# Changing a nanobody against a dinitrogenase iron-molybdenum cofactor biosynthesis protein

Target, a dinitrogenase iron-molybdenum cofactor biosynthesis protein: MKIAVAMENGNVCEHFGHAPAYVIYTVKEGNIVSKEGLTNPGHTPGFLPKWMSGMGIDVIIAGGMGPRAVELFKEQGVTPIIGAKGPVEEVVQKYCEGSLQTGQSTCNHH

Starting nanobody, numbered sequentially along its chain: QVQLVESGGALVQPGGSLRLSCAASGFTGPIIKMRWYRQAPGKEREWVAGIAWRSGATSYEDSVKGRFTISRDDARNTVYLQMNSLKPEDTAVYYCAAVSPNPANPDYLLEYWGQGTQVTVSS

The two are predicted to dock like this:
């Protein structure tokens, strides 16, 4: 399984399509086995979902993504995970453990 | 219970053709994509081809592009691999895999595997 994360300065980027880079994690049996950094190749309509699908990416993690991009990823068989924050490796580790909850905060108050 | 059952593996001559099938059953959630992998003796399992279930979009490993075609029968949850212009290097056990959300945690994807079918290309 390959997991891409939109990254800026080591953290999950808020804007999927405008991220300066992506990090591709290869995961086997729930464990990260390698990672590879990629520079964002540009902003053309529909390019990124097809490009990532062509690399065998299964999951794309970002802070935010427009609804058209979400649909294009789903059409390519790439699952978008939105609302993630923080250091990219920690986010990927939580995803691999089944503990990443997107758009949900830990509400231990209120 | 999830099952993936491959069929169609055989012995064929170089230049021959073969069609593999993989029938999927027992999924409680959607199938996101299905894939073919192969493993030759003494080598690591390698990805061969994939199909996104929702759209039918396909992708291929470079060495099989133009020779192999992945397709689906959506109504039967079945994926096919049409293999043409077979070479001795295509000899391997071919595995079907499916990617689907974990029912207990739908944000997490699981991979399910078949038992494999042997393809031998030999004169």

All structures and binding effects described here are computed, and none has been measured.

## D107E+L109F

The starting nanobody is the first reference. In its CDR3 loop, D107 and L109 both hydrogen-bond through their backbones to target Y95, and L109 rests against target M1 and V59. With both side chains enlarged, predicted affinity decreases. The mutant has no reliable pose, so its contacts cannot explain why.

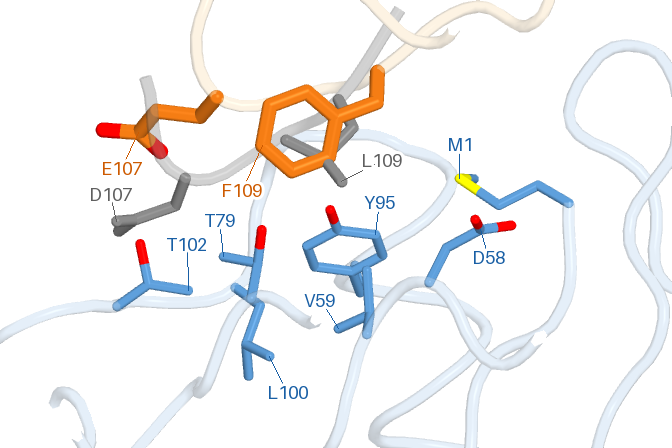
D107E+L109F near target M1, V59 and Y95, with old side chains gray, new ones orange and target residues blue. These views use one predicted model apiece and draw its polar contacts as dashes; a bond that most other predictions lack is treated as absent in the text.

## Y108N+L109Y

Y108 in CDR3 lies against target Y95 and G98, while L109 touches target M1, V59 and Y95. The mutant comes out far behind in the prediction, and its placement is uncertain. Losing a ring at 108 may remove useful packing, and adding one at 109 may cause crowding.

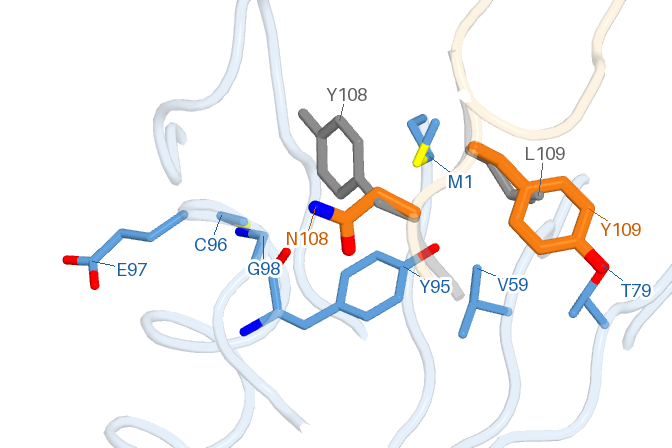
Y108N+L109Y overlaid on the reference pose, near target M1, V59, Y95 and G98.

## R54N+D107W

R54 in CDR2 forms a salt bridge with E71 on a target helix, and the D107 backbone bonds to target Y95. Predicted affinity falls. No dependable pose emerges, but neutral asparagine cannot replace the salt bridge, and the bulky tryptophan may carry its own cost.

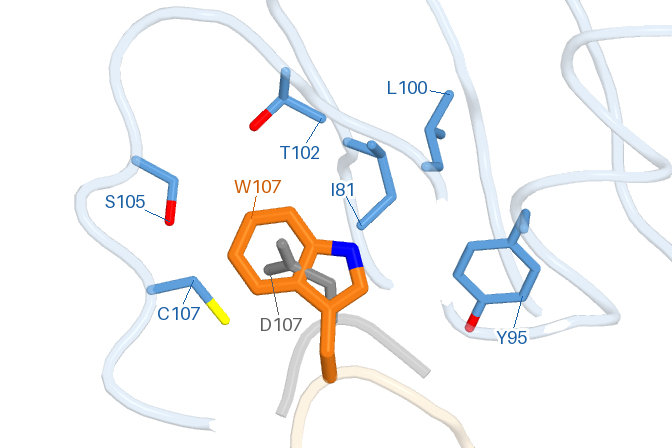
D107W near target I81, Y95 and T102.

## A52Y+L109Y

Tyrosines replace A52, which sits in CDR2 against target Q76, and L109, beside target M1 and V59. Predicted affinity decreases sharply. The mutant cannot be placed with confidence, so it is only an inference that one or both rings lack room.

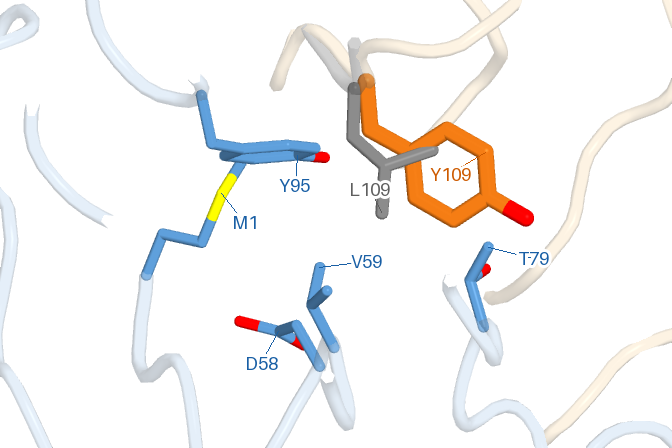
L109Y overlaid on the reference pose, near target M1, V59 and Y95.

## I32N+L109V

I32 in CDR1 touches G77 in a target loop, and L109 meets the target's strand residues M1 and V59. This mutant comes out far ahead in the prediction and becomes the reference.

N32 stays against G77 and adds a hydrogen bond to target T79. V109 keeps the leucine's contacts and also reaches T79. Elsewhere, nanobody R35 gains a bond to the target G56 backbone, while nanobody K33 loses one to G77. The amide offers threonine a polar partner, and the shorter valine may allow a closer fit, but their contributions cannot be separated.

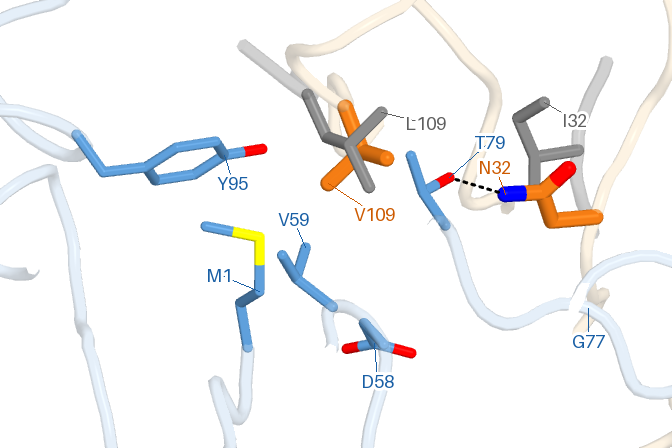
I32N+L109V near target M1, V59, G77 and T79.

## R54Y+Y108H

In the new reference, R54 pairs with target E71 and E75. Y108 covers target Y95 and G98 and bonds to the target L100 backbone. Changing both brings a large decrease in predicted affinity. Y54 finds no stable partner, and H108 keeps only Y95. Removing a positive charge beside the glutamates probably contributes, as may the smaller, more polar ring at 108.

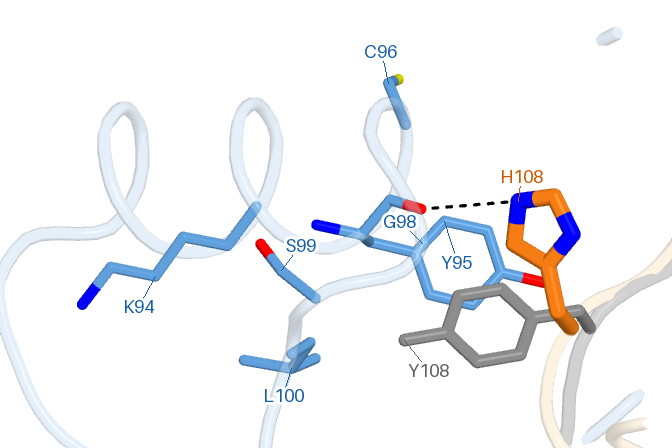
Y108H near target Y95, G98 and L100.

## V99N+Y108T

V99 in CDR3 leans on target D58, and Y108 contacts target Y95, G98 and L100. The prediction puts this mutant behind the reference. N99 only grazes D58, T108 retains just Y95, and the nanobody shifts, losing the bond from its N32 to target T79. New packing by framework residue W47 on target G54, M55 and G56 apparently does not compensate.

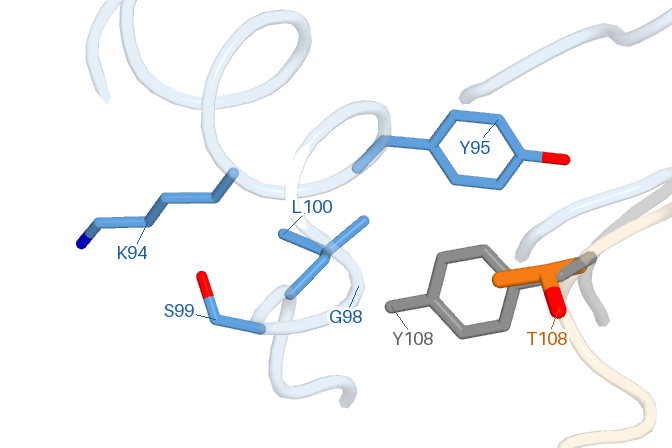
Y108T near target Y95, G98 and L100.

## V99T+Y108L

The same residues change again: V99, against target D58, and Y108, against target Y95, G98 and L100. Predicted affinity increases greatly, and both changes are carried forward.

T99 grazes D58 and L108 touches only Y95, much as in the previous mutant, so these contacts do not explain the difference. Leucine may suit the aromatic ring better than polar residues do, while threonine preserves valine's branched shape. Nanobody K33 also trades its salt bridge to D58 for a bond to the target S53 backbone, and nanobody S55 bonds to target Q76.

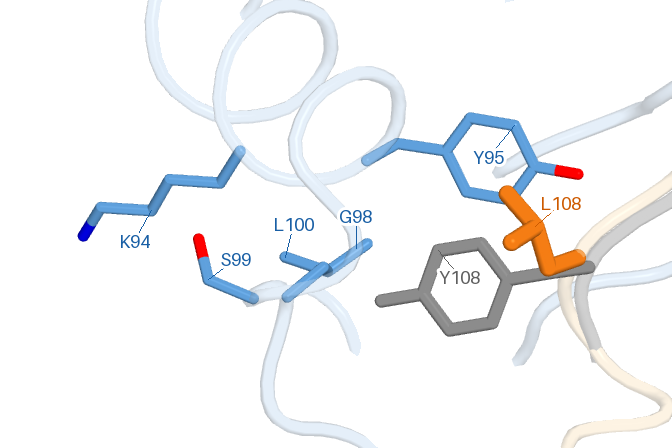
Y108L near target Y95, G98 and L100.

## R35Y+N105E

R35 in CDR1 forms a salt bridge with target D58 and bonds to the target G56 backbone, whereas N105 in CDR3 has no lasting contact. The mutant falls far behind in the prediction. Y35 hydrogen-bonds to D58, E105 stays free, and the bonds from nanobody N32 and K33 to target T79 and S53 disappear. A neutral hydroxyl seems a poor substitute for the charge pair.

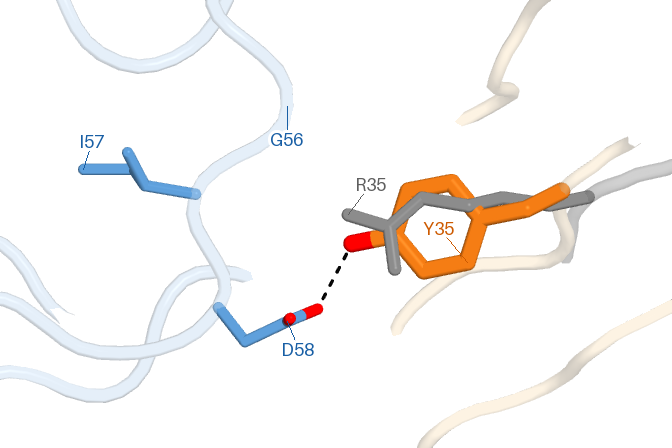
R35Y near target G56, I57 and D58.

## R54S+T99S

R54 pairs with target E71 and lies along target E75, while T99 brushes target D58. With serine at both positions, predicted affinity drops steeply. S54 only skims target K74 and E75, and S99 still brushes D58, which now has the nanobody's acidic E111 nearby. The lost salt bridge and this repulsion are both plausible causes.

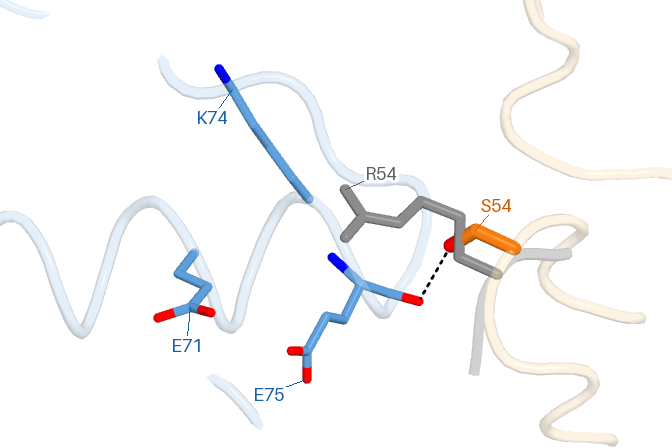
R54S near target E71, K74 and E75.

## R35Y+P106I

R35 holds target G56 and D58, and P106 in CDR3 lightly touches target T79. The result is a large decrease in predicted affinity. Y35 hardly reaches D58, and I106 adds no new contact. Both mutants carrying R35Y fare similarly, which points to the arginine's importance without isolating it.

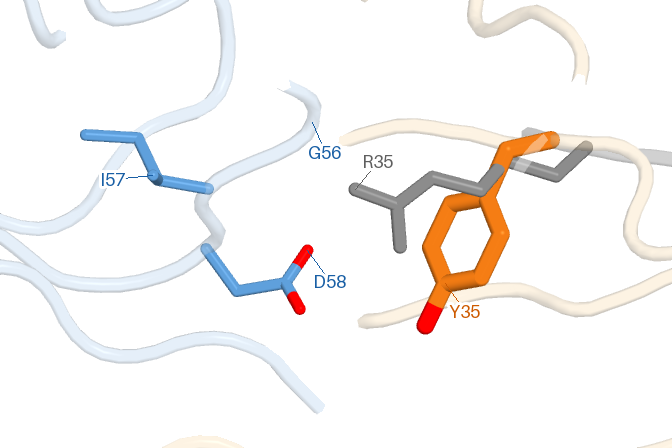
R35Y beside the target loop residues G56, I57 and D58.

## N32I+V109L

These changes restore two starting residues. N32 bonds to target T79, and V109 nestles among target M1, V59 and T79. The mutant comes out far behind in the prediction. Neither restored residue contacts T79, and L109 now presses on target D58. The asparagine and valine are thus favored as a pair in a second background, possibly because both engage T79.

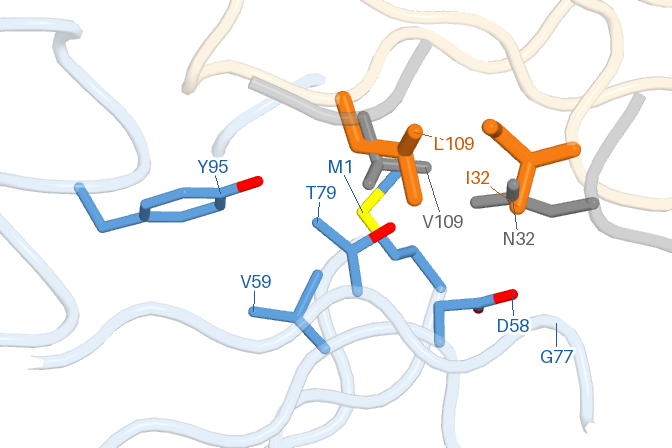
N32I+V109L near target M1, D58, V59, G77 and T79.

## R54N+P101L

R54 contacts target E71 and E75, and P101 in CDR3 just reaches target T79. Predicted affinity decreases. N54 loses hold of the helix, L101 remains marginal, and nanobody N32 bonds to the target G77 backbone instead of T79. A short, neutral side chain again seems unable to stand in for arginine.

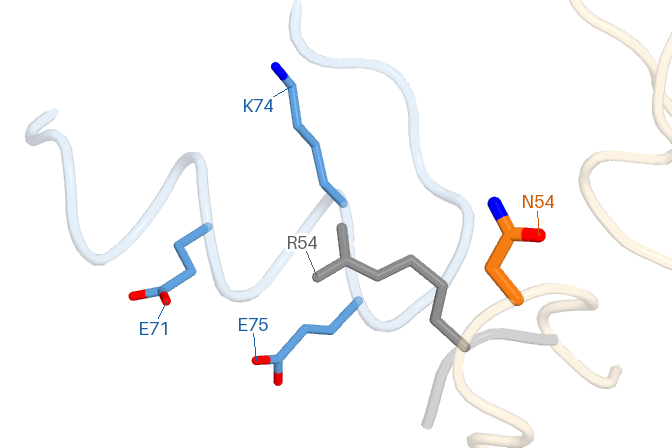
R54N near target E71, K74 and E75.

## N32I+R54S

N32 supplies a hydrogen bond to target T79, and R54 a salt bridge to target E71. This mutant ends up behind the reference in the prediction. I32 keeps only its packing on target G77, and S54 has no steady partner. The missing polar contacts probably account for the decrease, though not for why it is milder than with R54S+T99S.

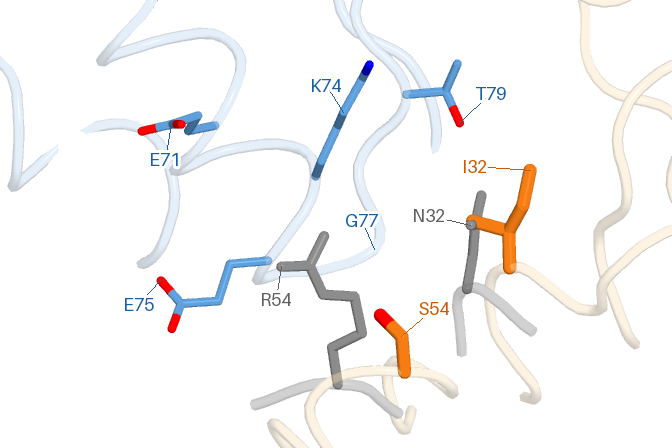
N32I+R54S near target E71, E75, G77 and T79.

## N102R+D107P

N102 in CDR3 makes no stable contact, while D107 touches target I81 and bonds through its backbone to target Y95. Predicted affinity increases, making this mutant the reference.

P107 keeps the backbone bond and packs against both T79 and I81 on the target strand. Its neighbor P106 gains contacts with target I81 and T102. Proline's nonpolar ring may suit this surface and stiffen the loop. R102 has no steady partner, but an indirect contribution cannot be excluded.

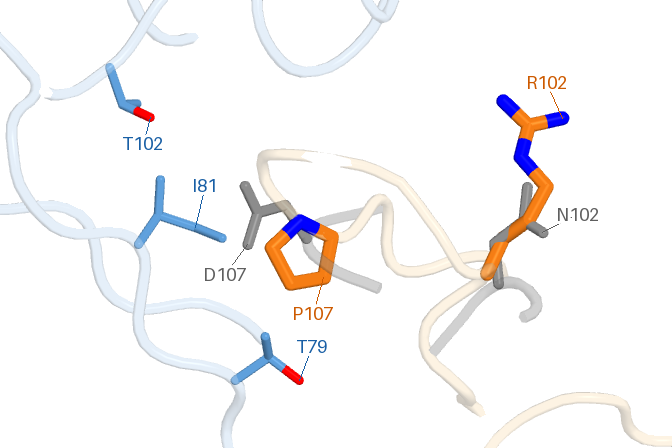
N102R+D107P near target T79, I81 and T102.

## K33Q+A52K

K33 in CDR1 hydrogen-bonds to target S53 and I57, and A52 rests on target Q76. Predicted affinity is essentially unchanged, and the reference stays. Q33 bonds to the backbones of target I57 and G77, and K52 bonds to Q76. These contacts may be offset by losses elsewhere, including the bond from nanobody R35 to target G56.

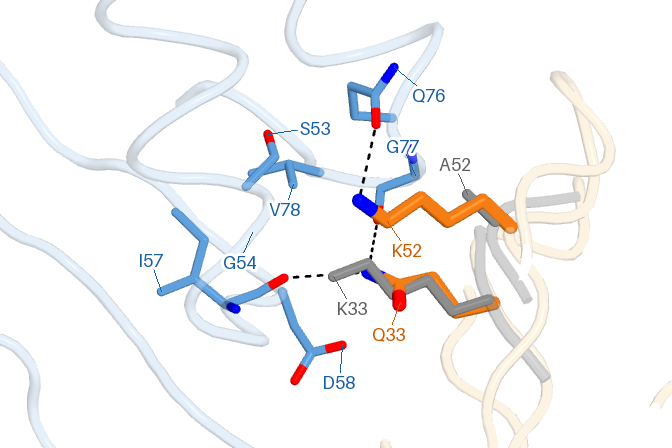
K33Q+A52K near target S53, I57, Q76 and G77.

## I32N+V99T+N102R+D107P+Y108L+L109V

The best design carries these six changes. It comes out far ahead of the starting nanobody in the prediction, and its interface is modelled with confidence.

Final sequence: QVQLVESGGALVQPGGSLRLSCAASGFTGPINKMRWYRQAPGKEREWVAGIAWRSGATSYEDSVKGRFTISRDDARNTVYLQMNSLKPEDTAVYYCAATSPRPANPPLVLEYWGQGTQVTVSS

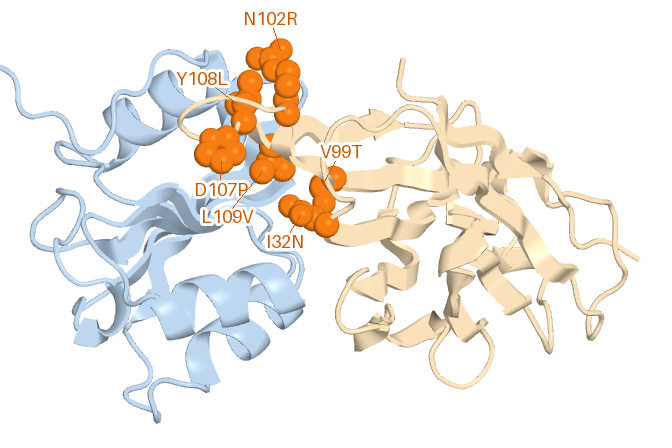
The final complex, with the target pale blue, the nanobody pale orange and the changed side chains as orange spheres.

## What this target wants from a binder

The predictions favor arginines at nanobody positions 35 and 54, facing the target's acidic D58 and E71. They also favor asparagine at 32 together with valine at 109, the first bonding to target T79 and the second fitting against target M1, V59 and T79.

Elsewhere in CDR3, they favor nonpolar side chains: proline at 107 against target T79 and I81, and leucine at 108 against target Y95, with the loop's backbone bonds to Y95 intact. These arrive alongside nanobody R102 and T99, respectively, so the credit belongs to pairs. Positions 33 and 52 appear more tolerant, jointly accepting glutamine and lysine.

The mutants that fall behind in the prediction suggest what to avoid: neutral replacements for R35 or R54, aromatic rings at 109, and smaller polar side chains at 108.